Engineer: The target is the DUF4375 domain-containing protein from Saezia sanguinis.

Target sequence: MAERSSLYARITVCANQYPQMMSSPVTTGNDFDDWQRWFDSKDLTGDGLVPAAYLSVYEGMPLQQVVQWLCEPSGGNGRAVYDAHTGIWQLGVAQLTSIYSEMIPFLAVLRGCARFSQPDAGDFIAMYPYTGMDCDACIGIKDKQSRFFTELSTAQRQEADDFFISPLWASSVL

Starting minibinder: SDEEEEELEELEEMVKEILEEADDREIEVYQRKARAGKGSDDSEELEAELEIVQMMIVILLRLLILIRQARWEVRRARQ

A model of the two together, with the target as the first chain:
Amino acid sequence: MAERSSLYARITVCANQYPQMMSSPVTTGNDFDDWQRWFDSKDLTGDGLVPAAYLSVYEGMPLQQVVQWLCEPSGGNGRAVYDAHTGIWQLGVAQLTSIYSEMIPFLAVLRGCARFSQPDAGDFIAMYPYTGMDCDACIGIKDKQSRFFTELSTAQRQEADDFFISPLWASSVL
Amino acid sequence: SDEEEEELEELEEMVKEILEEADDREIEVYQRKARAGKGSDDSEELEAELEIVQMMIVILLRLLILIRQARWEVRRARQ
């Protein structure tokens, strides 16, 4: 049985910008130019094109509304944590989906958050199965931009795993 | 009410099941398109089917947004 992949994001946002990020409308994912290269690398559909409509599903919604739905117990049952002292915002949704048509819209939402990020904070977004060696999607954030890359570093994977393995989530993940 | 939330939950699960079927159909159409060969008459028909399936997926994803917002509003009214 194919495992549903988990979504993890760490985005560092100054405390004075955090409310603005959460209230800002989700932007289109169509402005990023590496979606097709990433999609081709997964080889799930042969030579298919990434549907532009998947990149804009949640466009216009306040980010907080999307995050709230991801964290609702009857929805994604995820967790979002913001530490105003460090500026680190973390979002984790365990076993969210195994389907790229559902992954792409949420990845597009989070890629847009790069515009609020502090430079050189090592921020990233990942979708990955708990037991798999591969990563469905690995996205680095630097200089308010996001770009796909091939695999998480050991430190990035450990950070994400630690967020999911906390005492609050240990029984629900496994 | 609790009854309203349960009805919305059931509707959401139904839409999720239909979405899963649509996603499976999308993969099937891609695979059939690849087997048919580029530029064939069958490939053109499968491309049209692919566009329809992908539009269904977008509609279902948007419908899930509306259902989840309604569930949120019901739960907020209870608190």

Analyst: All structures and binding outcomes here are model predictions, and experiments might show something different.

Engineer: The first mutant of the binder is E47Q+I65V+R78S, all in helix 2. How does it fare?

Analyst: Predicted binding is essentially unchanged, so the starting design remains the running best. Positions 47 and 78 have no stable contact in either form. The smaller V65 keeps target Y58, gives up V57 and M61, and picks up W69, perhaps a roughly even trade.

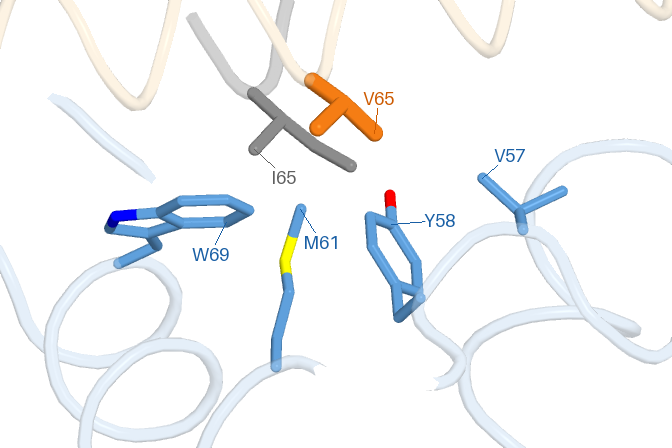
I65V beside target V57, Y58, M61 and W69, with the old side chain gray, the new one orange and target residues blue. Throughout, dashed lines are the polar contacts of just the one model drawn; only those that persist from model to model count as bonds in the text.

Engineer: What about K16R+Q31R+V58L, which spans both helices?

Analyst: It comes out ahead in the prediction and becomes the running best. Where K16 only grazed target S74, R16 forms a salt bridge with E102, despite lying near the positive R4. R31 brushes target L44 and T45, while L58 holds A53 but loses Y54. The salt bridge is a plausible contributor, though no substitution is isolated.

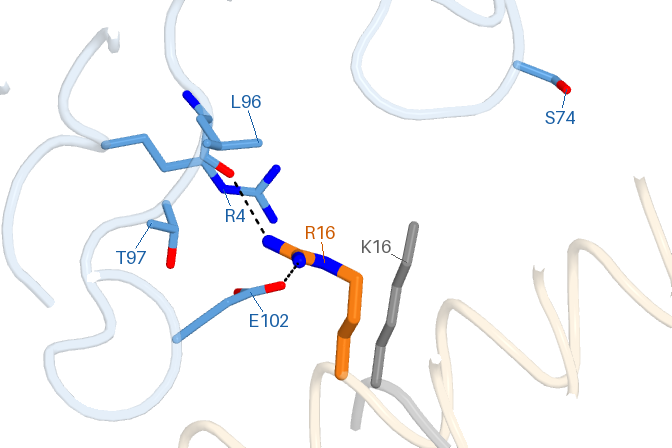
K16R with target R4, S74, L96, T97 and E102.

Engineer: And I65F alone, in helix 2?

Analyst: Predicted binding is much weaker. In the running best, I65 nestles among target V57, Y58, M61 and W69, whereas phenylalanine keeps only Y58 and M61. Binder E26 also loses its hydrogen bond to target Y54. The rigid ring probably fits this hydrophobic patch poorly and shifts the binder.

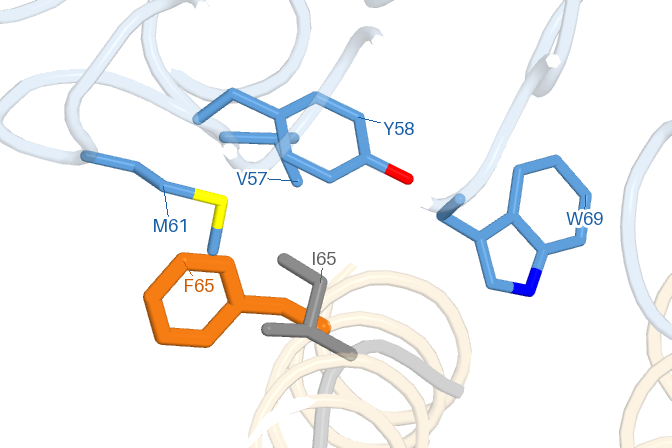
I65F with target V57, Y58, M61 and W69.

Engineer: What does Y30K do in helix 1?

Analyst: That mutant is less likely to bind, by the model. The tyrosine lies across T45 and G48 in a target loop, but lysine retains only G48, and binder E26 stops resting against target Y54. Losing cover over T45 may be part of the cost.

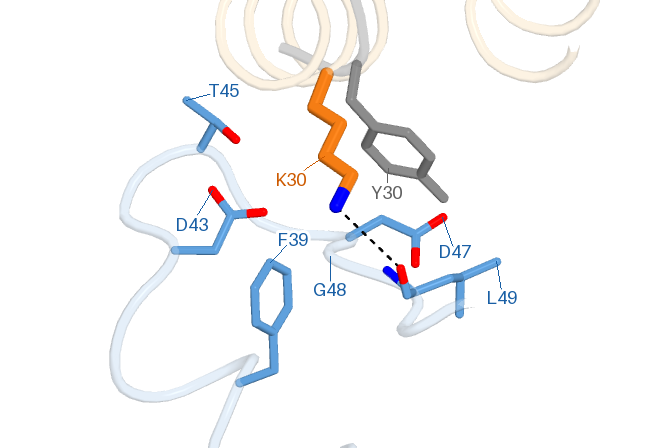
Y30K with target T45, D47, G48 and L49.

Engineer: Suppose it is Y30T, together with Q69M in helix 2?

Analyst: The prediction comes out about level, and the running best stays. T30 keeps target T45 and releases G48, which suggests an aromatic ring is not essential here. Binder Q69 leaned on target W69, while methionine just skims Q65.

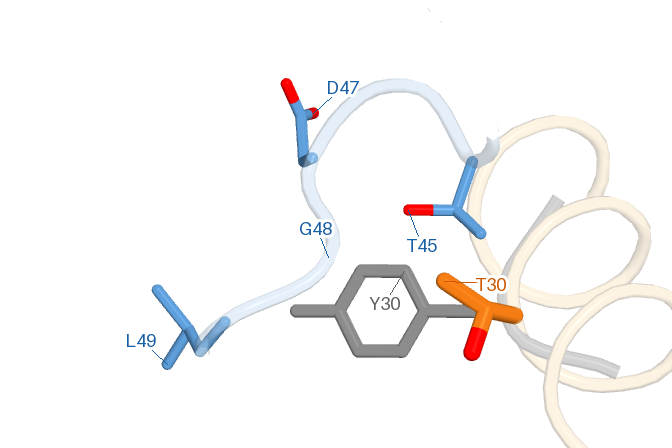
Y30T with target T45, D47, G48 and L49.

Engineer: How about R75F, near the end of helix 2?

Analyst: Predicted binding is stronger, and this is the new running best. Arginine's salt bridge to target E72 gives way to a ring lying against E72 and P73. Elsewhere, binder E13 pairs with target R4, and binder Q69 hydrogen-bonds to target Q65 and W69. Aromatic rings sit well against proline, which may be worth more than an exposed charge pair.

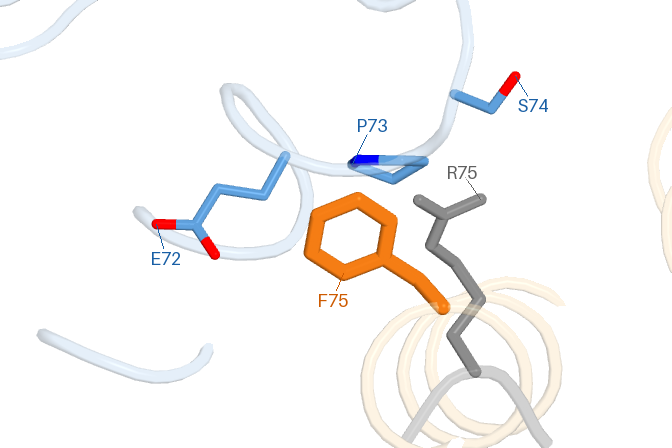
R75F with target E72, P73 and S74.

Engineer: What happens with A34D in helix 1?

Analyst: Predicted binding hardly moves, so it is not carried forward. Alanine only grazed target D47. Aspartate puts a like charge beside it, and binder R31 slips off target T45. Water may screen the repulsion at this edge of the interface.

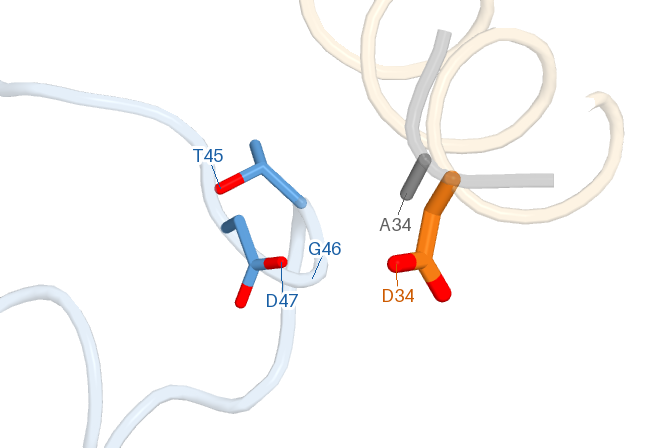
A34D with target T45, G46 and D47.

Engineer: And E5H+Y30T+I57F, across both helices?

Analyst: It falls far behind in the prediction. Position 5 has no stable contact either way, and T30 lacks tyrosine's contact with target G48 and hydrogen bond to the L49 backbone. F57 reaches beyond target Y54 to I99, S101 and E102, while binder D23 loses its hydrogen bonds to S101 and binder R16 its bond to the L96 backbone. Y30T was tolerated in an earlier combination, so I suspect the ring crowds those polar contacts.

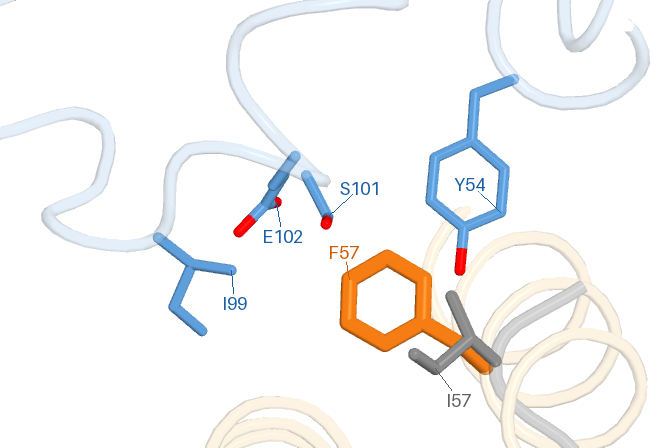
I57F with target Y54, I99, S101 and E102.

Engineer: What if R31H in helix 1 accompanies I65V?

Analyst: By the model, this mutant is much less likely to bind. H31 preserves arginine's hydrogen bond to the target L44 backbone and its contact with T45. V65 keeps only target Y58, losing M61 and W69, and binder Q69 loses its bond to target Q65. Thinner hydrophobic contact could matter, but valine was tolerated in the first mutant, so the blame is uncertain.

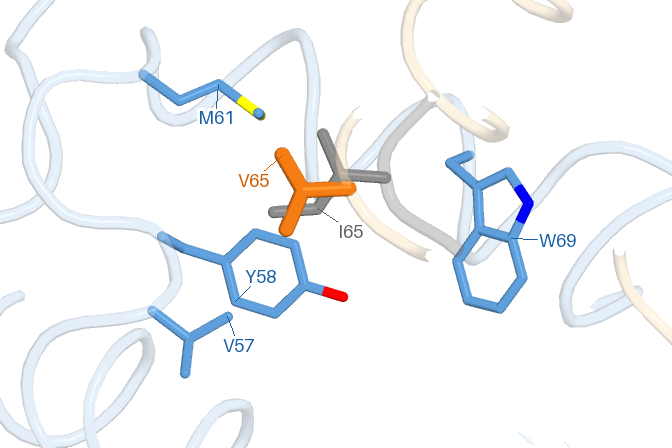
I65V with target V57, Y58, M61 and W69.

Engineer: How does A34L+L58W+Q69E compare?

Analyst: It comes out behind in the prediction. L34 merely brushes target G46 and D47, and W58, for all its bulk, touches A53 but loses the Y54 contact that leucine has in the running best. E69 still meets target W69 but forms neither of glutamine's hydrogen bonds. Glutamate cannot donate a hydrogen bond as the amide can, which may contribute.

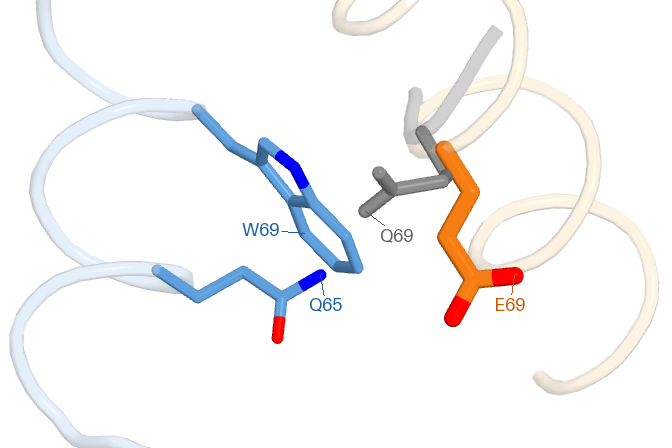
Q69E with target Q65 and W69.

Engineer: What about E13Y+R31T+Q69T?

Analyst: Predicted binding weakens sharply. Y13, in helix 1, gives up the salt bridge to target R4 and just grazes M1. T31 loses the bond to the target L44 backbone, and T69 makes only faint contact with target Q65 and W69. The threonines seem too short to replace the long polar side chains, though the losses cannot be separated.

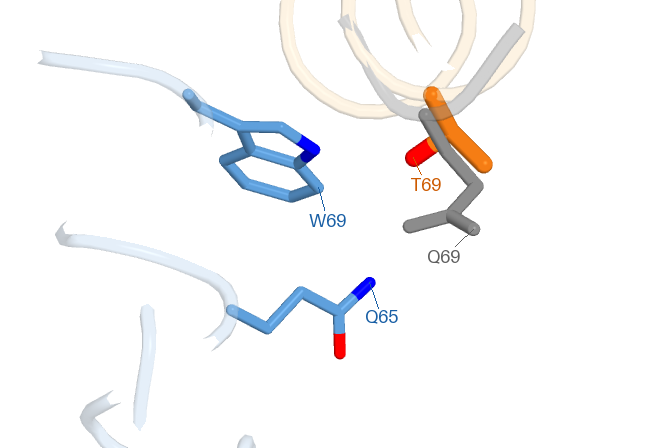
Q69T with target Q65 and W69.

Engineer: And Q69I+F75H, both in helix 2?

Analyst: This pair is less likely to bind, by the model. I69 rests on target W69, but its side chain cannot hydrogen-bond. H75 gains a hydrogen bond to target E72 while giving up phenylalanine's snug fit against E72 and P73. That is consistent with a preference for a nonpolar ring at 75, although either substitution could be responsible.

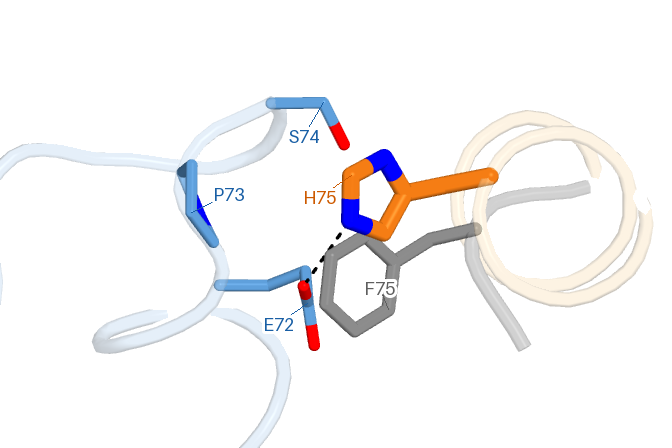
F75H with target E72, P73 and S74.

Engineer: What comes of R68V+W72Q, a turn apart on that helix?

Analyst: The mutant lands far behind in the prediction. R68 hydrogen-bonded to target Y58 and formed a salt bridge with E102, while valine keeps only the contact with W69. Binder W72 covered target Q68, W69 and E72, and glutamine offers a hydrogen bond to Q65 instead. Binder E13 and R16 also lose contacts, so removing these large side chains probably unsettles the wider pose.

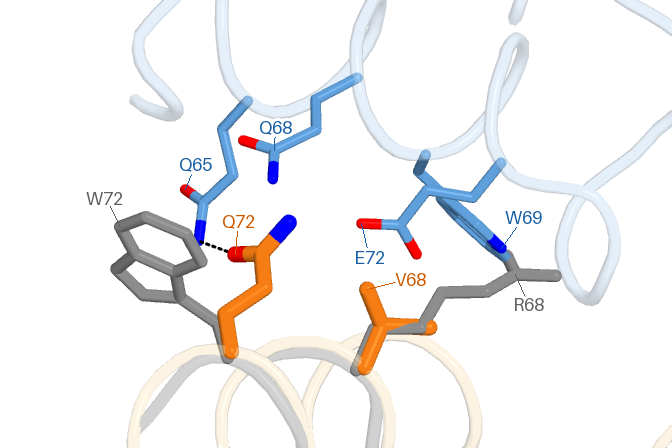
W72Q and R68V, with the old binder laid onto the new pose, beside target Q65, Q68, W69 and E72.

Engineer: How about E26Q in helix 1, plus Q69L?

Analyst: Predicted binding is weaker. Q26 keeps glutamate's hydrogen bond and close contact with target Y54, and adds a bond to S101. L69 touches target W69 but loses the bonds to Q65 and W69. Those losses are the more visible explanation, though removing the charge at 26 may also count.

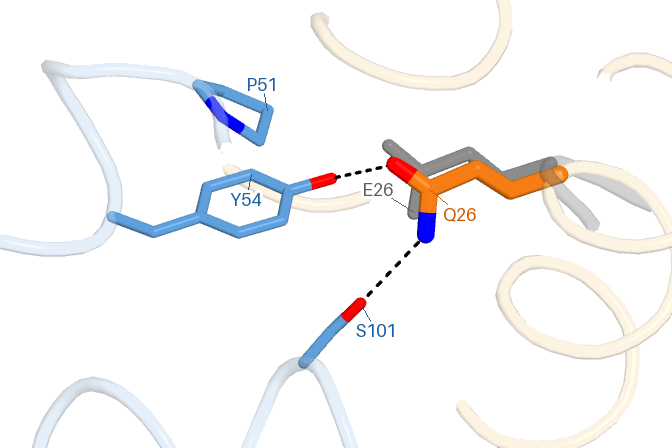
E26Q with target P51, Y54 and S101.

Engineer: And R16Q+L58F+R68K?

Analyst: The model makes it far less likely to bind. Q16 trades the salt bridge with target E102 for a hydrogen bond and loses the L96 backbone. K68 stays against target W69 but no longer engages E102 or Y58, and F58 swaps target Y54 for V57. Both salt bridges to E102 vanish, and lysine's failure to keep one suggests that arginine's reach and shape matter.

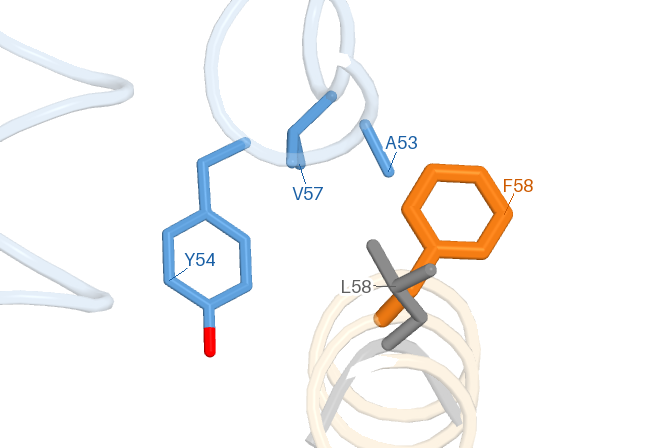
L58F with target A53, Y54 and V57.

Engineer: What does E26F+Q69R give?

Analyst: Much weaker predicted binding. F26 leaves target Y54 for P51, and its ring cannot supply the hydrogen bond. R69 only skims target Q65, without glutamine's bonds. Binder I27 and R31 also come off target T45, so the lost polar contacts may have helped position the helices.

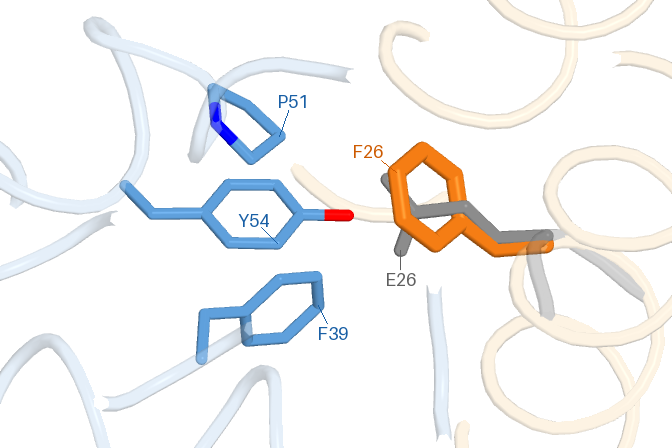
E26F with target F39, P51 and Y54.

Engineer: And L19P+E26R, both in helix 1?

Analyst: It ends up far behind in the prediction, and the model cannot place the binder reliably, so there are no new contacts to interpret. L19 lay against target I99, and E26 bonded to Y54. Proline tends to break a helix and arginine reverses the charge, so either could be disruptive.

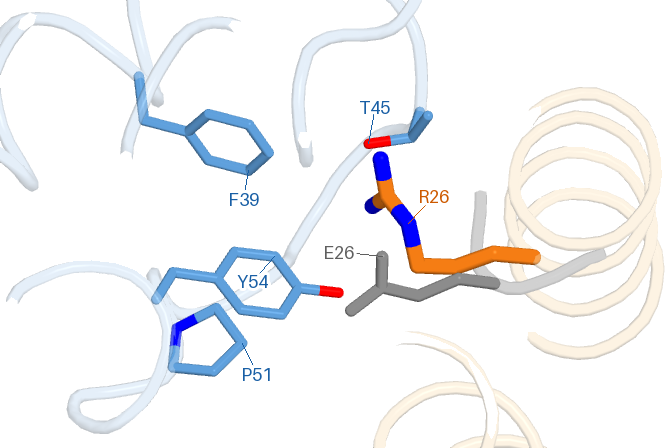
E26R with target F39, T45, P51 and Y54.

Engineer: What about Y30Q+W72L, one in each helix?

Analyst: It comes out ahead in the prediction and becomes the running best. Q30 keeps target T45 and G48, though not the bond to the L49 backbone, and L72 covers target Q68, W69 and E72 as tryptophan did. Binder E5 gains a hydrogen bond to target S74, while binder L19 reaches E102 and R31 reaches L44. Slimmer side chains may let the helices settle better, but neither substitution can be credited alone.

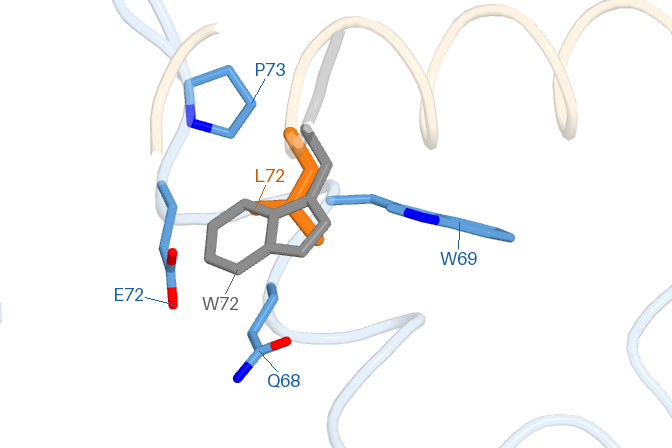
W72L with target Q68, W69, E72 and P73.

Engineer: Which design is best overall?

Analyst: That one, which carries K16R+Y30Q+Q31R+V58L+W72L+R75F. Its predicted binding is much stronger than the starting design's, and the modelled interface is confident.

Final sequence: SDEEEEELEELEEMVREILEEADDREIEVQRRKARAGKGSDDSEELEAELEIVQMMILILLRLLILIRQARLEVFRARQ

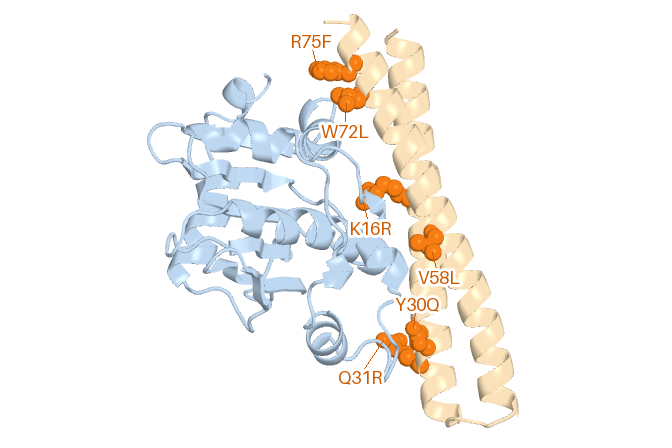
The final complex, with the target pale blue, the binder pale orange and side chains that differ from the start as orange spheres.

Engineer: So what does this target want from a binder?

Analyst: The predictions favor aliphatic side chains at binder positions 57, 58, 61 and 65, against target A53, Y54, V57, Y58 and M61. Further along helix 2, they favor leucine at 72 over target W69, phenylalanine at 75 against P73, and glutamine at 69 bonding to Q65 and W69, although methionine was tolerated there earlier.

Around those contacts, they favor arginines at binder 16 and 68 for target E102, E13 for target R4, D23 for target S101, E26 for target Y54 and L19 against target I99. An uncharged residue at binder 30 and arginine at 31 suit the target's L44 and T45 loop.

The clearest things to avoid are phenylalanine at 65 and lysine at 30, each unfavorable alone in the prediction. Rings at 57 or 58, proline in helix 1 and loss of the polar partners also accompany weaker predicted binding, but only in combined mutants, so those warnings are less certain.